User: The target is a FAS1-like dehydratase domain-containing protein from a Myxococcales bacterium.

Target sequence: MAKAEEFVGREYGPFTYHVGHEKIREYASATKNSHPWHHDEAAAEAVGGLMAPPMFAVIPTFKPVIACVSDEELEIDLAKLVHGEQEFQFHRPIRAGDKLITTGCMETVREKGPMYFVKIRTTTTDGDGEAVVTGLWNLVIRI

Starting nanobody, numbered sequentially: QVQLQESGGGLVQAGGSLRLSCAASGNNFKLRAMGWYRQAPGKEREFVAAISSQGTPEYADSVKGRFTISRDNAKNTVYLQMNSLKPEDTAVYYCASGGPQYWGQGTQVTVSS

Predicted starting complex, target first:
């Protein structure tokens, strides 16, 4: 209990990610999303340029989340991850050419029975500091 | 609220060194990730270096091997040691915290050829 409280509020990163045009198209294809806003830059011009599907946000935010749970003092074994989910609140779409910067913050760490319940907040901005997406990651890890 | 104040900028010859400091106010400095960013005239602000709450550094490729970020939690201060400076490093350097959410005023670094 005292150890869990020591981790609340710790910040990890920031980490950078440059959003490539082809990465957006590859992701959309791999997830069977054929919408032209994710594939065709000319078609996307009407909405401000080629944009990523919402769950693309997993890619720039994954490394900060791993950094949080890989904190050596936490002594969590990621091989024992039983459940993970994430949700994203977008302040604007992720677009091709974005230079994203993401910090992870340990929001809660709770031990309940044979499990750790870890909540991590990711904050993603562009290079000017303007908000792009906020992620909430809920992880359950067996002790 | 966090207030950040940079110092240590100036004019230096190519190949020279500077050490930037960023004093942070507010509670819980040891929990914060801290970073350095820079902006040259007419260009977008870009990431330079960051240091996690645990002291783990991260660097932009353009500065790896030349710049070193460090922190002193007793003094609530983060540092950027800049060695082997190039004219391309000329920029206003900003200290940042919180993802980043809080920014300093910036300090000018000018590297002459």

Model: All structures and outcomes here are model predictions, with no experimental measurement behind them.

User: The nanobody's Ile51, in CDR2, grazes the target's Gly13. What does I51F do?

Model: It is predicted to be strongly deleterious. No reliable binding pose emerges, so contacts cannot explain why, though the rigid aromatic ring may not fit here.

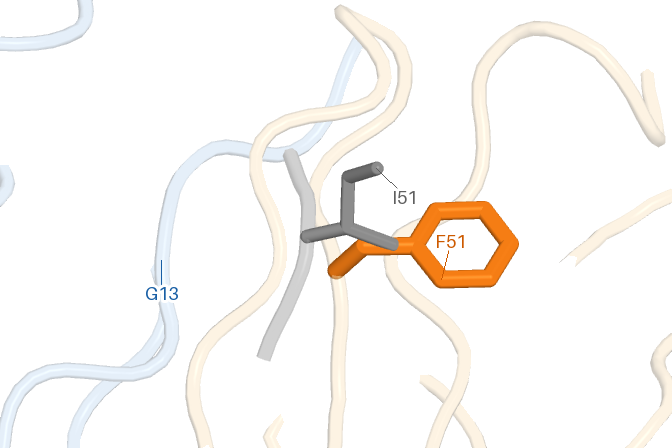
I51F beside the target's Gly13, with the old side chain gray, the new one orange and target residues blue. These views use one predicted model apiece and draw its polar contacts as dashes; the discussion ignores those that don't recur across predictions.

User: Pro100 in CDR3 lightly touches the target's Ile101, Thr125 and Gly129. What about P100G?

Model: This edit is predicted to be beneficial, and the mutant becomes the reference. Glycine keeps the same faint contacts, so the gain may come from freeing the backbone of proline's ring.

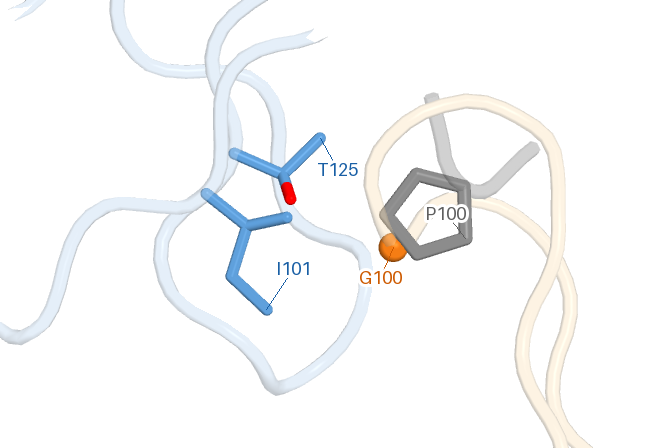
P100G with the target's Ile101 and Thr125.

User: Ala50 in CDR2 rests against the target's Pro14. How does A50P fare?

Model: The prediction is deleterious. Proline still sits against Pro14, but it restricts the backbone and lacks an amide hydrogen, which may disturb the nanobody's strand.

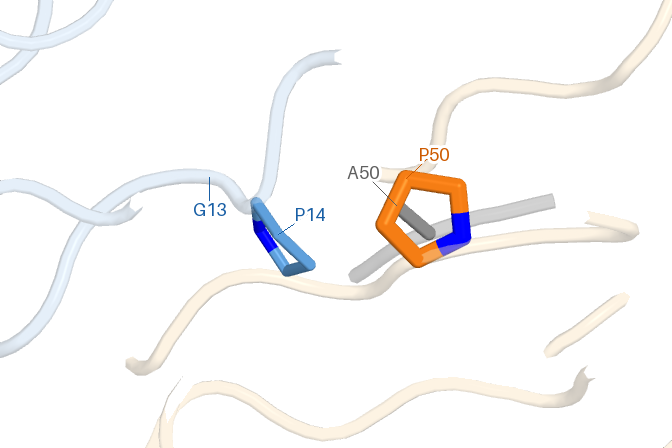
A50P with the target's Gly13 and Pro14.

User: And G98D? This CDR3 glycine just brushes the target's Glu11 and Thr103.

Model: A strongly deleterious effect is predicted. The mutant has no dependable pose. Plausibly, aspartate crowds the site and brings negative charge too near Glu11.

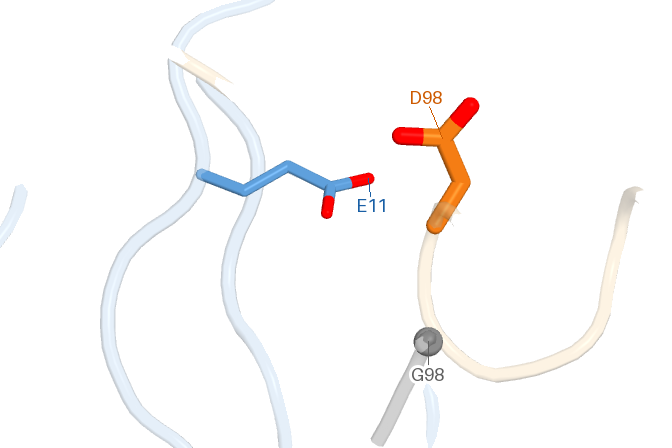
G98D with the target's Glu11.

User: Gln101 in CDR3 makes slight contact with the target's Thr125. What happens with Q101E?

Model: It is predicted to be beneficial and joins P100G in the reference. Glutamate lies against the target's Thr123, perhaps seating the loop better. No salt bridge appears to explain a preference for its charge.

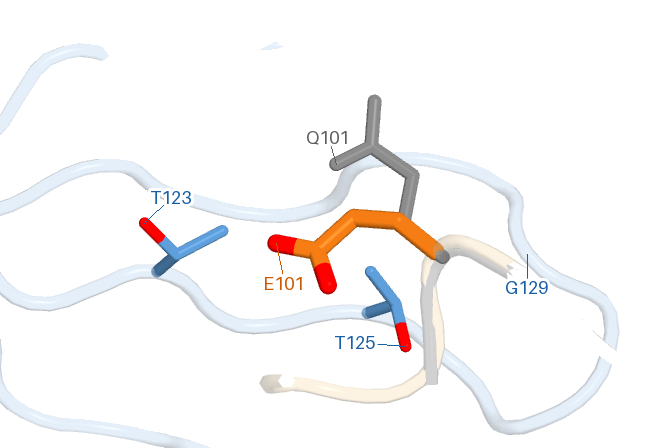
Q101E with the target's Thr123, Thr125 and Gly129.

User: Lys30 in CDR1 has no lasting contact with the target. Does K30R matter?

Model: The swap is predicted to be neutral, so lysine stays. Arginine keeps the positive charge and likewise finds no stable partner.

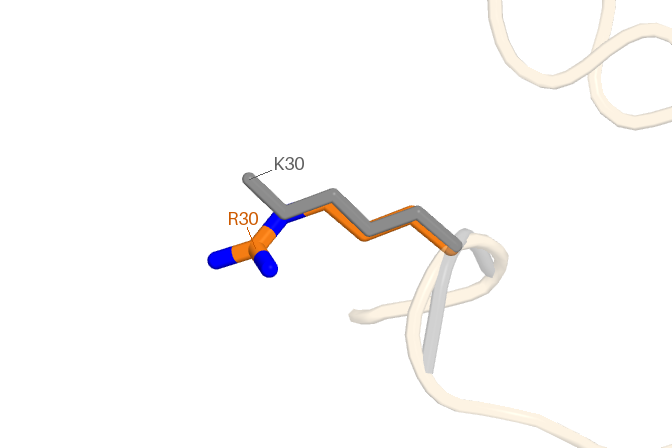
K30R, with no target residue near enough to draw.

User: What about I51L, at the isoleucine that grazes the target's Gly13?

Model: This one comes out neutral in the predictions and is not kept. Leucine skims the target's Gly13 and Pro14. An aliphatic side chain of the same size apparently fits where phenylalanine does not.

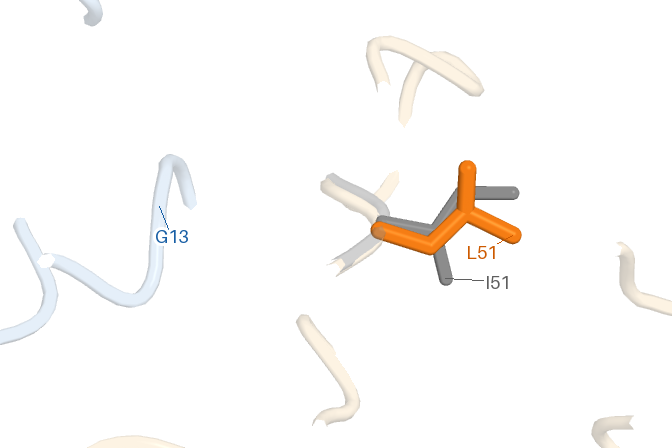
I51L with the target's Gly13.

User: The backbone of Gly99 in CDR3 hydrogen-bonds to the target's Thr125. What does G99A do?

Model: The edit is predicted to be beneficial, and the reference now carries G99A/P100G/Q101E. Alanine keeps that bond and nestles against the target's Ile101, Thr102, Thr103 and Thr123, so its methyl group probably fills a small hollow. The nanobody's Arg45 also gains a salt bridge with the target's Asp128, while its Glu101 loses the packing against Thr123.

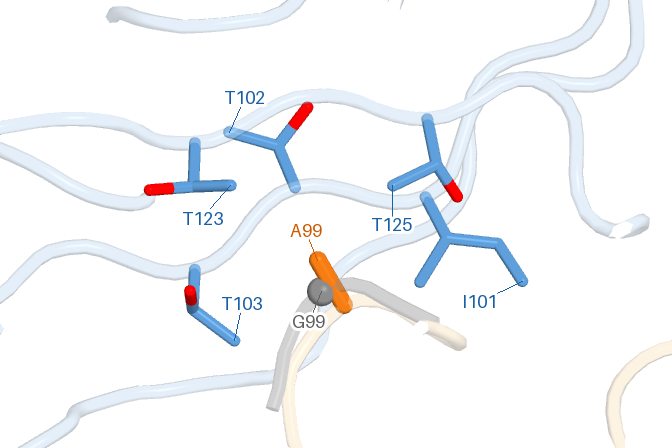
G99A with the target's Ile101, Thr102, Thr103, Thr123 and Thr125.

User: In this reference, Gly100 shares a backbone hydrogen bond with the target's Gly129. What about the reversion G100P?

Model: Restoring proline is predicted to be deleterious. It only grazes the target's Thr125, and the Gly129 bond is gone. The nanobody also loses Arg45's hydrogen bond to the target's Gly127, Gln54's packing against Arg10 and Ala99's against Ile101. The rigid ring probably shifts how the loop sits.

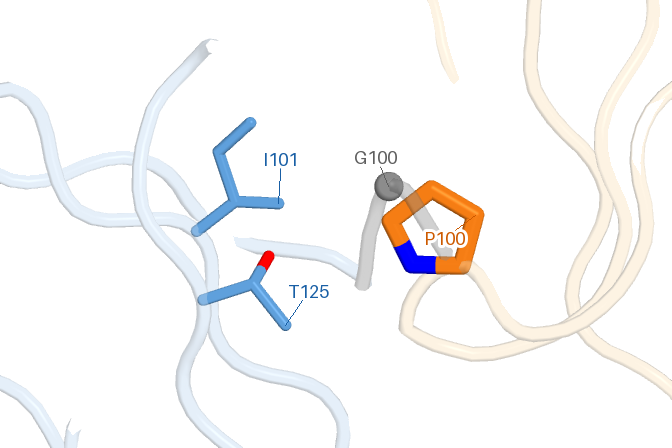
G100P with the target's Ile101 and Thr125.

User: Glu58 in CDR2 leans on the target's Phe15. How does E58T compare?

Model: The predicted effect is neutral, and glutamate remains. The shorter threonine hardly reaches Phe15, suggesting that neither this packing nor the charge contributes much.

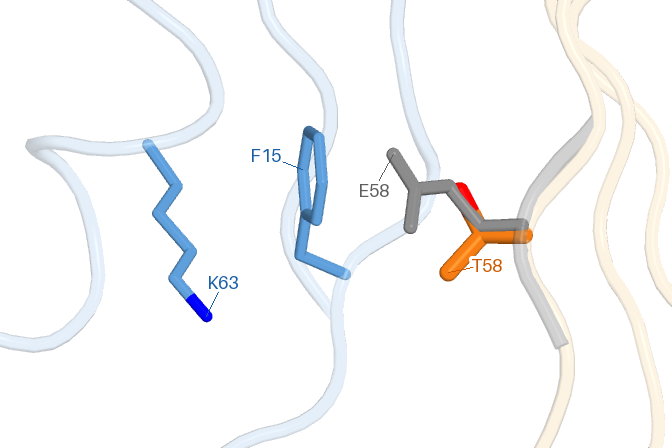
E58T with the target's Phe15 and Lys63.

User: Ala33 in CDR1 lies against the target's Glu11 and hydrogen-bonds to it through the backbone. What of A33V?

Model: It is predicted to be strongly deleterious. Valine keeps the Glu11 contacts and adds the target's Tyr12, Gly13, Pro14 and Thr103. However, the nanobody's Arg45 loses its bonds to Gly127 and Asp128, and its Glu58 comes away from Phe15. The branched side chain seems to wedge into a tight space and displace the rest of the interface.

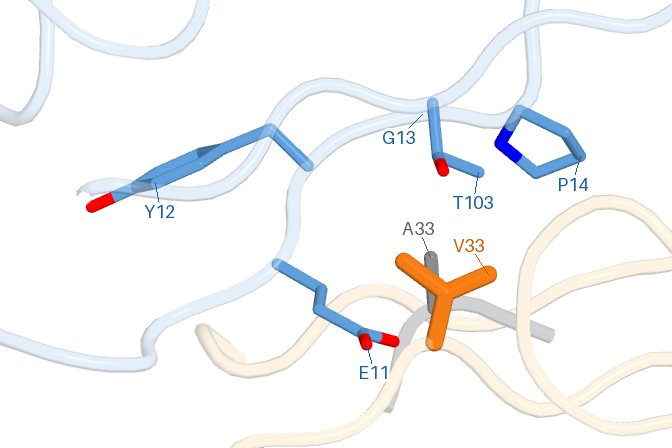
A33V with the target's Glu11, Tyr12, Gly13, Pro14 and Thr103.

User: What does G100S do to the glycine bonded to the target's Gly129?

Model: Serine is predicted to be deleterious. It loses that bond and only brushes the target's Thr125 and Gly129. The nanobody's Gly98 gains a backbone hydrogen bond to Thr103, but its Arg45 lets go of Gly127 and Asp128, and its Trp103 leaves the target's Ile101. The polar side chain may nudge the loop out of place.

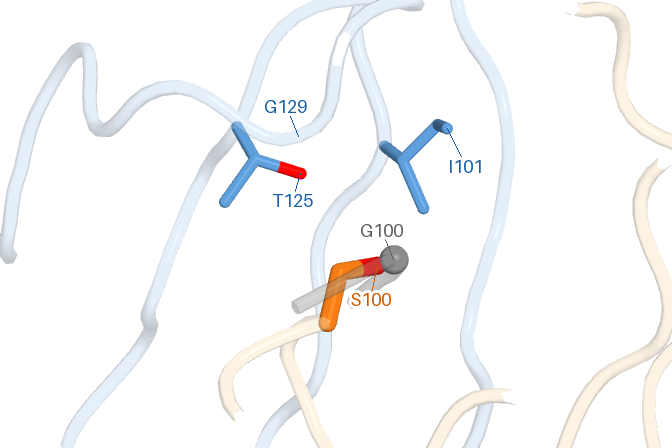
G100S with the target's Ile101, Thr125 and Gly129.

User: And A50Q, at the alanine resting on the target's Pro14?

Model: The predictions make this strongly deleterious. Glutamine presses against the target's Gly13 and Pro14, while the nanobody's Gly100 loses its bond to Gly129. A long polar side chain probably overfills the spot. Together with the proline result, this suggests a need for a small residue with an ordinary backbone.

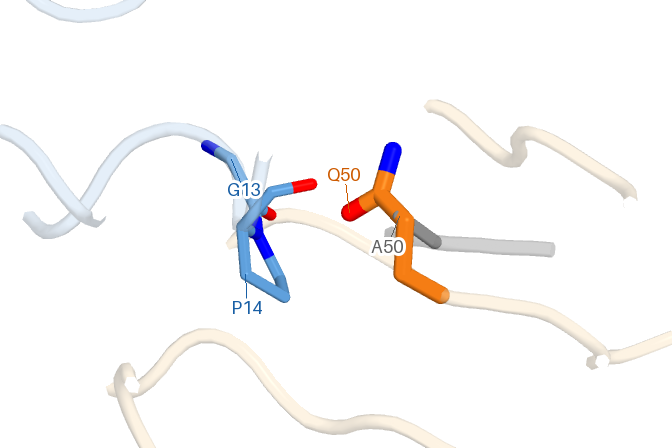
A50Q with the target's Gly13 and Pro14.

User: How does A33Q fare, replacing the alanine that contacts the target's Glu11?

Model: A strongly deleterious outcome is predicted, with no trustworthy pose. As with valine, the likely trouble is too little room for anything larger than alanine.

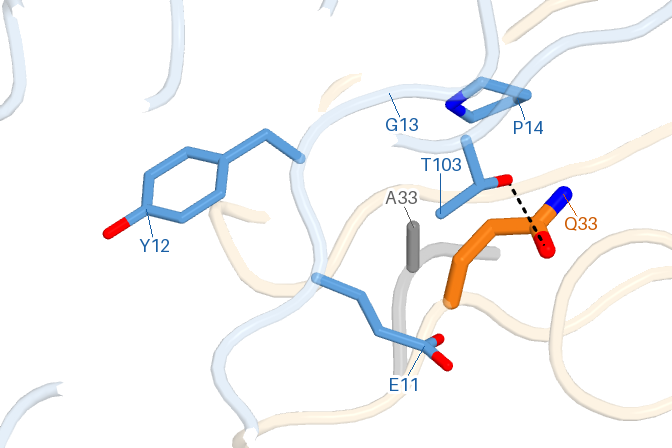
A33Q with the target's Glu11, Tyr12, Gly13, Pro14 and Thr103.

User: What about G100A, given Gly100's backbone bond to the target's Gly129?

Model: This edit is predicted to be neutral, so glycine stays. Alanine gives up the bond but settles against the target's Ile101. The nanobody's Ala99 loses its packing with Thr103, and its Trp103 with Ile101 and Gly127. The new nonpolar contact may offset these losses, and unlike serine or proline, alanine leaves Arg45's bonds intact.

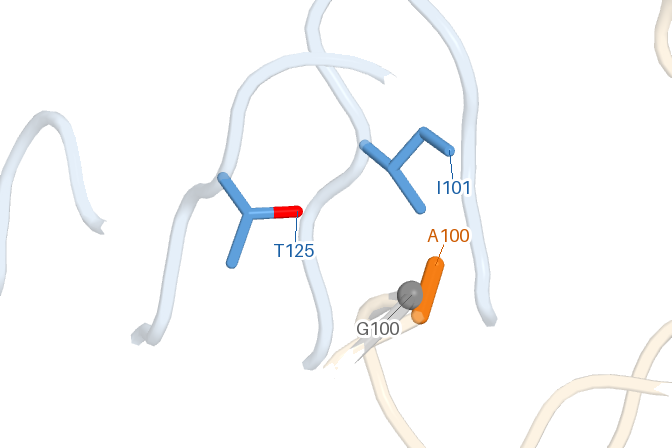
G100A with the target's Ile101 and Thr125.

User: The nanobody's Glu101 now only skims the target's Thr123, Thr125 and Gly129. What does E101H do?

Model: Histidine is predicted to be deleterious. It packs against Thr123, but the salt bridge between the nanobody's Arg45 and the target's Asp128 disappears. Since glutamate also beats glutamine, its negative charge may matter more than the Thr123 contact, though the contacts do not show how.

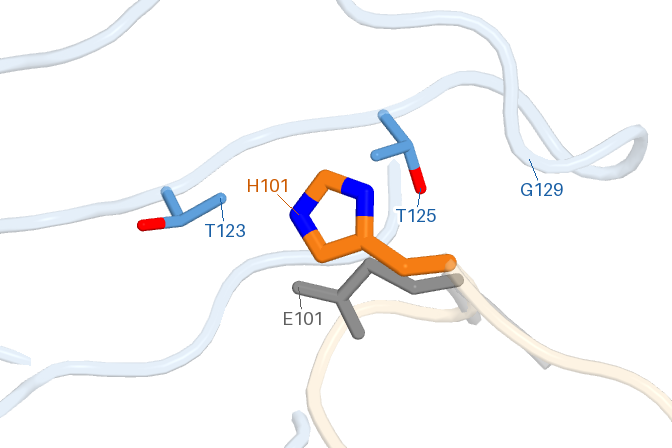
E101H with the target's Thr123, Thr125 and Gly129.

User: Which design is best overall, and what does this target want from a binder?

Model: The best is G99A/P100G/Q101E, predicted to be much better than the start and to form a confidently modelled interface.

Final sequence: QVQLQESGGGLVQAGGSLRLSCAASGNNFKLRAMGWYRQAPGKEREFVAAISSQGTPEYADSVKGRFTISRDNAKNTVYLQMNSLKPEDTAVYYCASGAGEYWGQGTQVTVSS

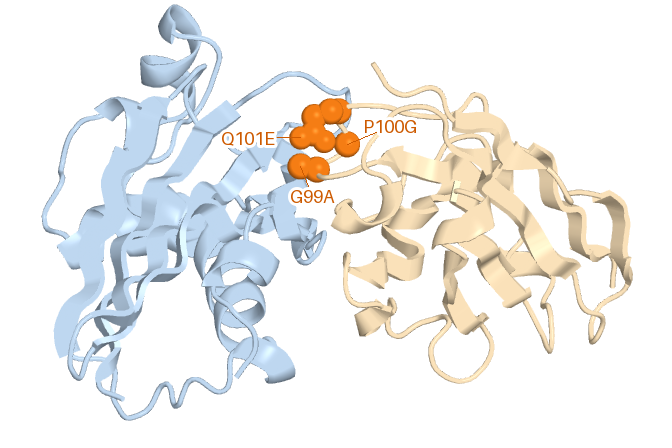
The final complex, with the target pale blue, the nanobody pale orange and side chains that differ from the start as orange spheres.

The predictions favor a close fit along the target's stretch from Gly9 to Thr16. The nanobody's Leu31, Ala33 and Ser53 hydrogen-bond to Glu11, its Ser52 to Gly13 and its Gln54 to Arg10, while its Ala50 and Phe47 rest on Pro14 and Thr16.

On the neighboring patch, the nanobody's Ala99 fits among the target's Ile101, Thr102, Thr103 and Thr123, and its Gly100 bonds to Gly129. The framework contributes too: Tyr37 and Trp103 cover the target's Ile101, and Glu44 and Arg45 form salt bridges with its Lys99 and Asp128.

In the nanobody, the predictions favor alanine at 33, 50 and 99, glycine at 98, glycine or alanine at 100, glutamate at 101, and isoleucine or leucine at 51. Positions 30 and 58 tolerate the swaps tried. They disfavor larger side chains at 33 and 50, an aromatic ring at 51, aspartate at 98, proline or serine at 100, and histidine at 101. Extra contacts in a tight spot tend to come at the expense of bonds elsewhere.